# Changing a minibinder against a Photobacterium DUF4911 protein

The target is a DUF4911 domain-containing protein from Photobacterium.

Target sequence: MIFSFEILIYDEKKRTADSIAISIICDVGRTGVVVKEKEDGMYASVAIEGESFIKSAFDIIDDINTVDGLTCVMVNSLDDN

Starting binder: MSEEEFRELERRMRRLAERLGIPADLFPDPKSLLEAFGRAVREQLERMNVSEERRRRMLRFLEELKEAVQ

Here is the predicted structure of the unmutated complex.
């Protein structure tokens, strides 16, 4: 099952959105990660294949938290259903 | 949920709680840990000046997590 997430990211190193995306792809090995700076924060978007919403949410939270300087504590579902 | 799946979820919650500054060892019960985690997330969202709509969507994540723990 595919879950789409929007992830609020804090970056203590103050990188650009593109630099953050490259860091996530390189350290985590995921493709299709898009990072955009919005008016209220830095957000990553990703689609993940998984067994459940909660397990998939923690998978991406854990992955982002392995990237030096990034903190993620929460995700949104981009799926309306 | 299986017992193995629940233990893995608990481990992941503890790890995330520690990143929020919660001494997870003080909350040996998963339900009490979830309550402490929820409080810390709400405080973090207030500090980040997140829009009300986005806050509501993130609180929905906490609600689904509560359902999964039960």
């Amino acid at each position: 099952m595919i879950f789409s997430f929007e992830i609020l990211i804090y970056d203590e190193k103050k990188r650009t959105a593109d630099s953050i995306a490259i860091s996530i792809i390189c350290d985590v090995g995921r493709t299709g990660v898009v990072v955009k700076e919005k008016e209220d924060g830095m957000y990553a978007s990703v689609a993940i294949e998984g067994e459940s919403f909660i397990k998939s949410a923690f998978d991406i939270i854990d992955d982002i938290n392995t990237v030096d300087g990034l903190t993620c504590v929460m995700v949104n579902s981009l799926d309306d259903n | 949920m299986s017992e193995e799946e629940f233990r893995e979820l608990e481990r992941r919650m503890r790890r995330l709680a520690e990143r929020l500054g919660i001494p997870a060892d003080l909350f040996p019960d998963p339900k009490s840990l979830l309550e402490a985690f929820g409080r810390a997330v709400r405080e973090q969202l207030e500090r980040m000046n997140v829009s009300e709509e986005r806050r509501r969507r993130m609180l929905r994540f906490l609600e689904e997590l509560k359902e999964a723990v039960q």

However plausible they look, all the structures and binding effects here are computed predictions, not measurements.

## Mutant 1: F37L

Does the F37L mutant show higher predicted affinity than the starting binder? Yes, it does, and it becomes the current lead. In the binder's second helix, F37 only grazes target V73, and the smaller leucine makes no lasting target contact. Binder Q44 and M48 now reach V73, and M48 also meets target Y10, while binder L20 loses its packing against V73 and R19 a hydrogen bond to target N65. The benefit may come from the helices settling differently.

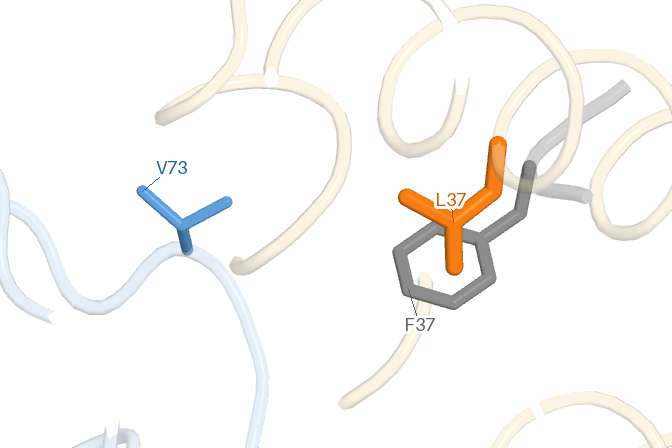
F37L near target V73, with the old side chain gray, the new one orange and the target blue. The close-ups each come from a single predicted structure, whose polar contacts are dashed; some don't hold up in repeat predictions, and the text doesn't count them.

## Mutant 2: M48I

If the binder carried M48I, would its modelled binding get stronger? No, it would weaken. From the second helix, methionine lies against target L8, Y10 and V73. The shorter, branched isoleucine loses Y10, which suggests that reach matters here.

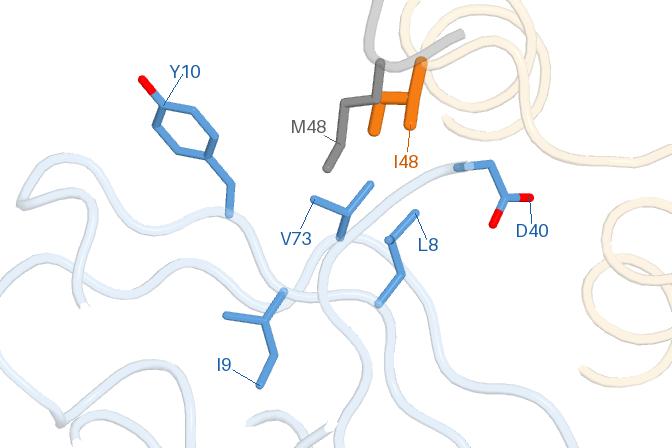
M48I with target L8, Y10 and V73.

## Mutant 3: L9F, R12M and R54G

How would you rate L9F, R12M and R54G together? Very harmful, the predictions say. In the lead's first helix, L9 and R12 rest against target F58, and R12 forms salt bridges with target D59 and D62. In its third helix, R54 pairs with target E6 and D40. Removing both positive charges is a plausible cause, but the mutant cannot be placed reliably and no single change can be blamed.

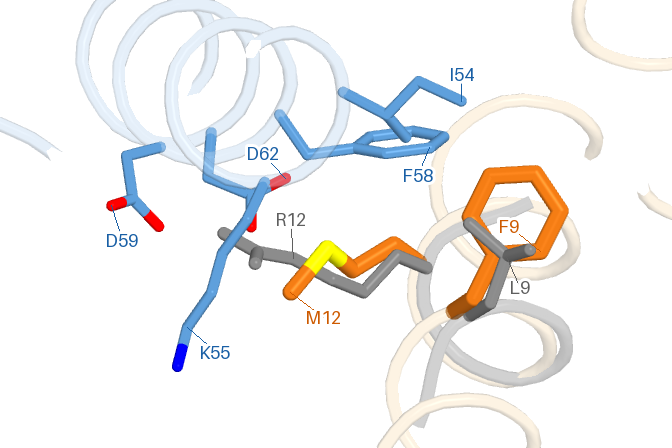
L9F and R12M overlaid on the lead's pose, near target F58, D59 and D62.

## Mutant 4: S51Y

Should you prioritize S51Y when choosing binders to make? No, predicted binding falls sharply. Binder S51 sits in the loop between the second and third helices, just brushing target D40. A bulky tyrosine may not fit this turn, though there is no dependable model of the complex to show it.

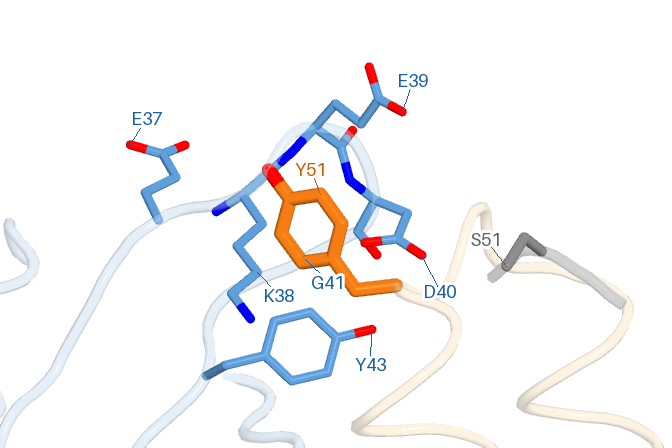
S51Y overlaid on the lead's pose, near target E39, D40 and G41.

## Mutant 5: L45G

After L45G, is the binder expected to bind more or less avidly? Far less avidly, it seems. Binder L45, in the second helix, leans on target V73, whereas the mutant has no clear bound position. Glycine removes that hydrophobic side chain and may also loosen the helix.

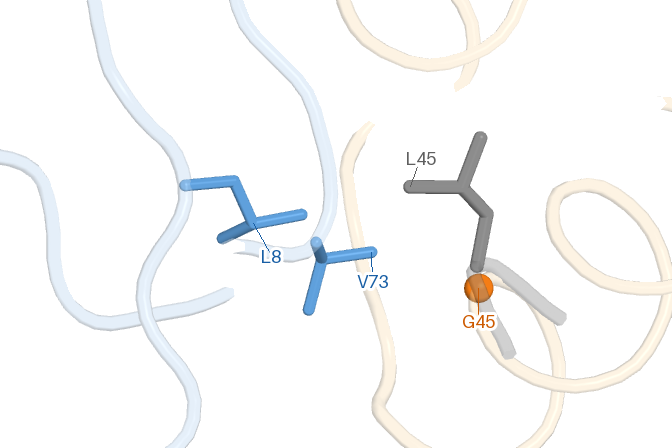
L45G overlaid on the lead's pose, with target L8 and V73.

## Mutant 6: M13I

Does M13I enhance computed affinity over the current lead? Yes, and it joins F37L in the new lead. Both side chains touch target F58 from the first helix. Binder R19 regains its hydrogen bond to target N65, while binder R12, Q44 and M48 lose some packing. Isoleucine may sit more snugly against the aromatic ring, but the contacts offer no clear explanation.

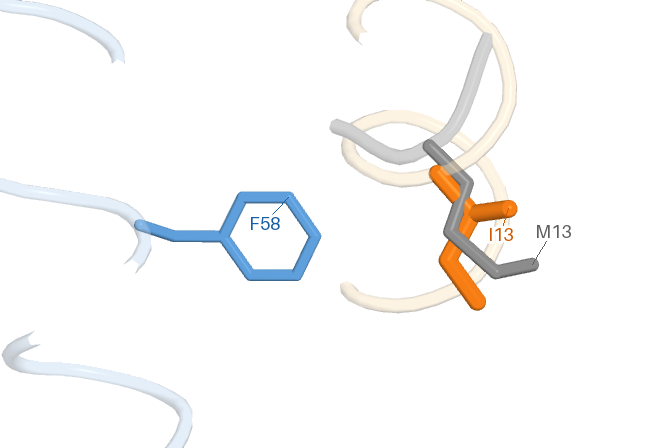
M13I beside target F58.

## Mutant 7: R19K

If the binder carried R19K, would it hold the target more tightly? No, predicted binding stays about the same, so the lead keeps arginine. From the first helix, R19 hydrogen-bonds to target N65 and the backbone of L70. Lysine loses the bonds to N65 but keeps the one to L70 and lies against N65 and T71. Binder R57 also gains a bond to the backbone of target S77, so losses and gains may balance.

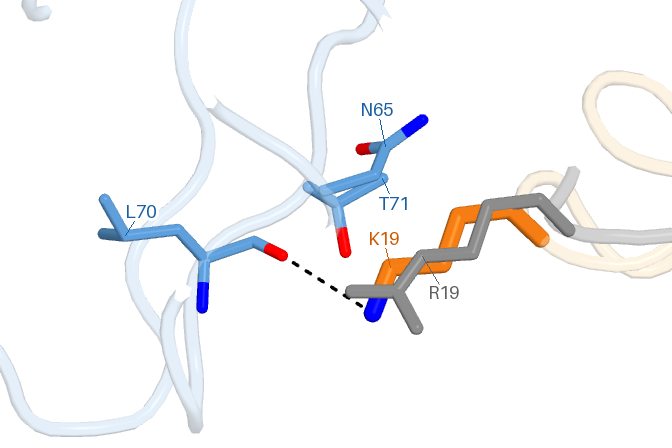
R19K with target N65, L70 and T71.

## Mutant 8: L20N

How does L20N rate as a change to binding? Most likely harmful, as modelled. Binder L20, in the first helix, only skims target T71, C72 and V73, and asparagine makes no stable contact. Binder Q44 regains target V73, but binder R19, M58 and L62 lose contacts with target L70, Y43 and M74, respectively. The cost may therefore be indirect.

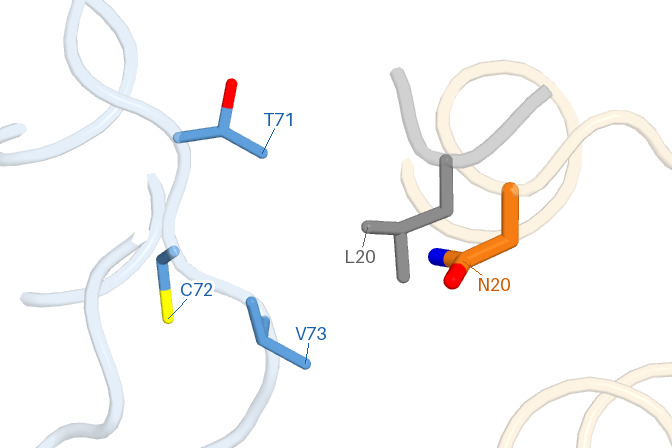
L20N near target T71, C72 and V73.

## Mutant 9: R19M

Does R19M deserve priority? No, expected binding falls. Methionine still touches target N65 but loses arginine's hydrogen bonds to N65 and L70. Since lysine keeps the L70 bond and does about as well as arginine in this lead, the position seems to favor a hydrogen-bond donor or a positive charge.

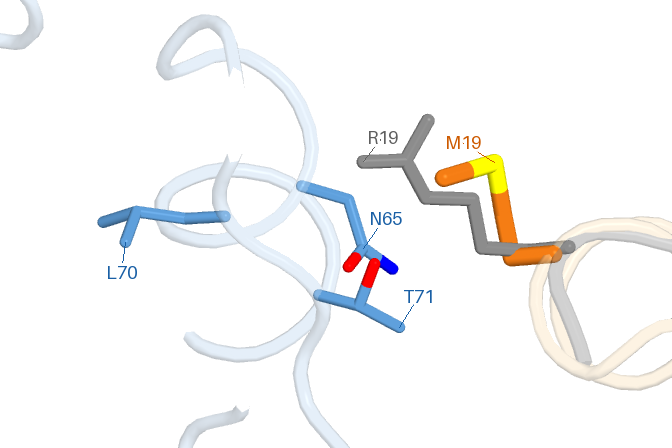
R19M with target N65, L70 and T71.

## Mutant 10: L20F, Q44E and L45K

After L20F, Q44E and L45K, is binding more or less avid? Much less, by prediction. In the lead, all three positions make only glancing contact: L20 with target T71 to V73, Q44 with V73, and L45 with L8. The mutant yields no trustworthy complex. Two new charges beside a hydrophobic surface could be responsible, as could the larger ring, and their effects cannot be separated.

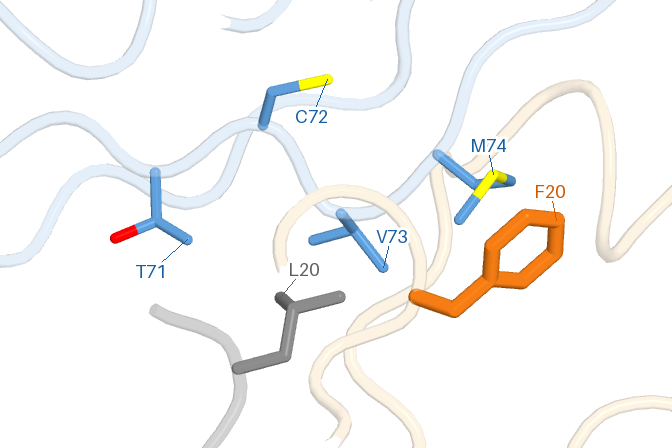
L20F overlaid on the lead's pose, near target T71, C72, V73 and M74.

## Mutant 11: R57Q

Does R57Q show enhanced affinity over the current lead? No, its predicted affinity is diminished. Arginine and glutamine both rest against target N76 from the third helix, so the contacts do not explain the drop.

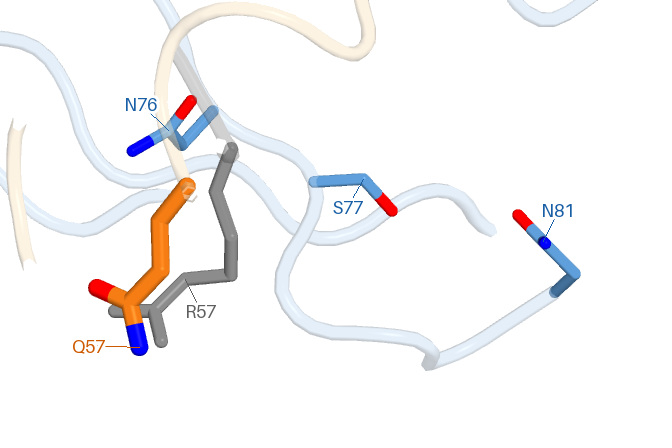
R57Q with target N76, S77 and N81.

## Mutant 12: L20S

If the binder carried L20S, would binding strengthen? No, it is predicted to weaken greatly. Like asparagine, serine gives up leucine's light touch on target T71 to V73. That seems too little to explain so large a fall, and leucine may also support the binder's own fold.

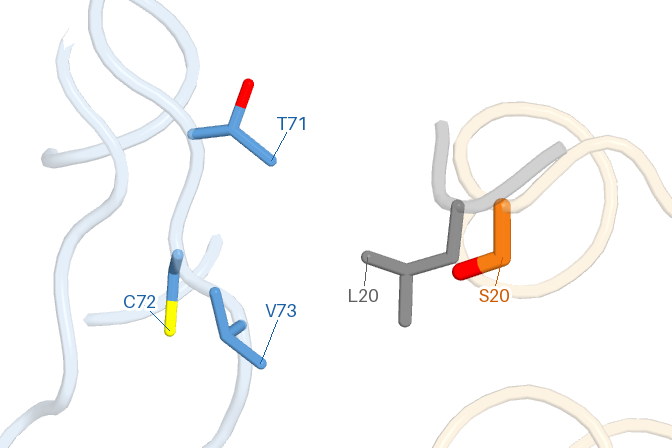
L20S near target T71, C72 and V73.

## Mutant 13: L20N, R54K and R57Q

How would you rate L20N, R54K and R57Q in combination? Most likely beneficial, according to the predictions, and all three enter the current lead. Binder K54 keeps the salt bridge to target E6 and the packing against Y43. It loses the bridge to D40, but also arginine's closeness to the like-charged target K38. Binder N20 has no lasting contact, and Q57 hardly reaches target N76. Elsewhere, binder M58 gains target E6, while binder R15 and E64 lose target D62 and I54, respectively.

L20N and R57Q each hurt alone, so relief of repulsion by R54K is a tempting explanation. However, R54K is not tried by itself, and the gain may depend on the combination.

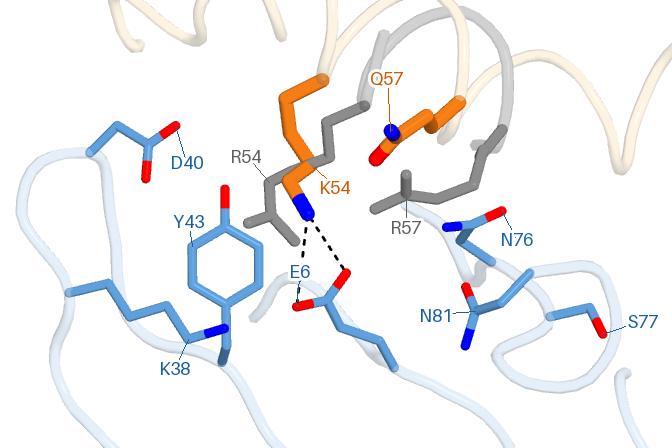
R54K and R57Q with target E6, K38, D40, Y43 and N76.

## Mutant 14: R19K

Should you prioritize R19K in this new setting? No, computed binding falls. Lysine touches target N65 and T71, but this time it loses arginine's hydrogen bond to the L70 backbone. Binder Q57 gains a bond to target N76, while binder M58 loses target E6 and L8. As with R19M, the missing backbone bond may account for the drop.

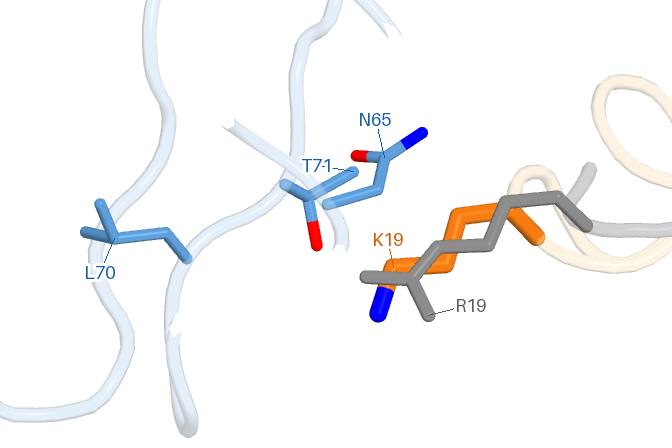
R19K beside target N65, L70 and T71.

## Mutant 15: L45I

After L45I, does the binder grip more or less avidly? Far less, in the prediction. Binder L45 sits against target V73, and the mutant finds no convincing placement. Isoleucine is also hydrophobic, but it branches closer to the backbone and suits helices less well. Taken with L45G, this suggests that leucine's shape or helix preference matters.

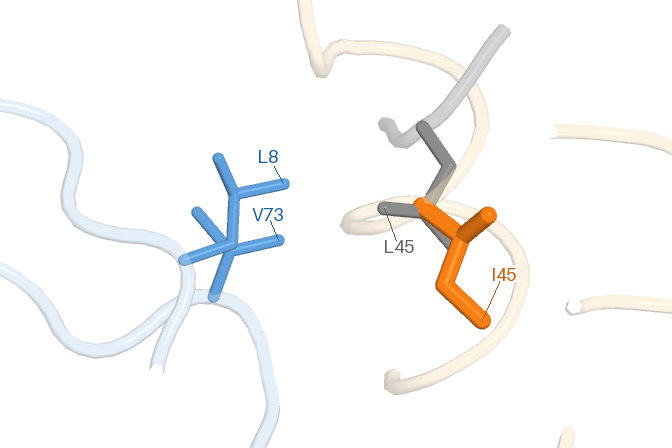
L45I overlaid on the lead's pose, with target L8 and V73.

## Mutant 16: V41I, M48E and K54L

Do V41I, M48E and K54L together enhance affinity? No, modelled affinity is greatly diminished. In the lead's second helix, V41 meets target M74 and M48 meets target L8 and V73, while binder K54 pairs with target E6. The mutant's position is too uncertain to read contacts from. A charge on the hydrophobic patch, a lost salt bridge or crowding at M74 could each contribute.

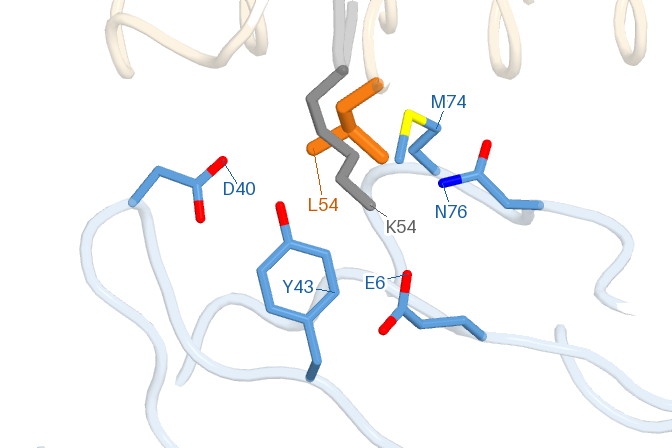
K54L overlaid on the lead's pose, near target E6, D40 and Y43.

## What this target wants from a binder

The best design is mutant 13, which carries M13I, L20N, F37L, R54K and R57Q. It is predicted to bind far better than the starting binder, and its interface is modelled with confidence.

Final binder: MSEEEFRELERRIRRLAERNGIPADLFPDPKSLLEALGRAVREQLERMNVSEEKRRQMLRFLEELKEAVQ

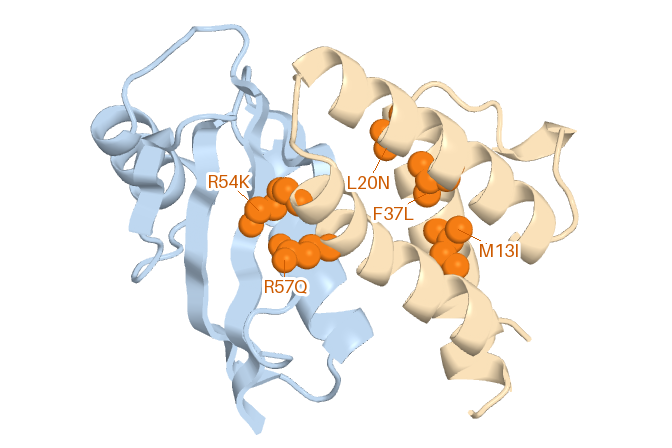
The final complex, with the target pale blue, the binder pale orange and the side chains that differ from the start as orange spheres.

The predictions favor hydrophobic cover over two target surfaces. Binder L9, I13, L16, F61 and L65 surround F58 on the target's helix. Binder V41, L45, M48, M58 and L62 cover the target's strands around L8, V73 and M74, with leucine preferred at 45 and methionine at 48. Just off the interface, leucine does better than phenylalanine at binder position 37.

They also favor positive side chains at the polar edges: binder R12 for target D59 and D62, binder K54 for target E6, and binder R19 to donate a hydrogen bond to the target's L70 backbone.

They disfavor glycine or isoleucine at binder position 45, isoleucine at 48, methionine at 19 and tyrosine at loop position 51. Less certainly, since these changes come in groups, they disfavor adding charges over the hydrophobic strands or removing those at 12 and 54. Binder N20 and Q57 are favored only when they come together with K54.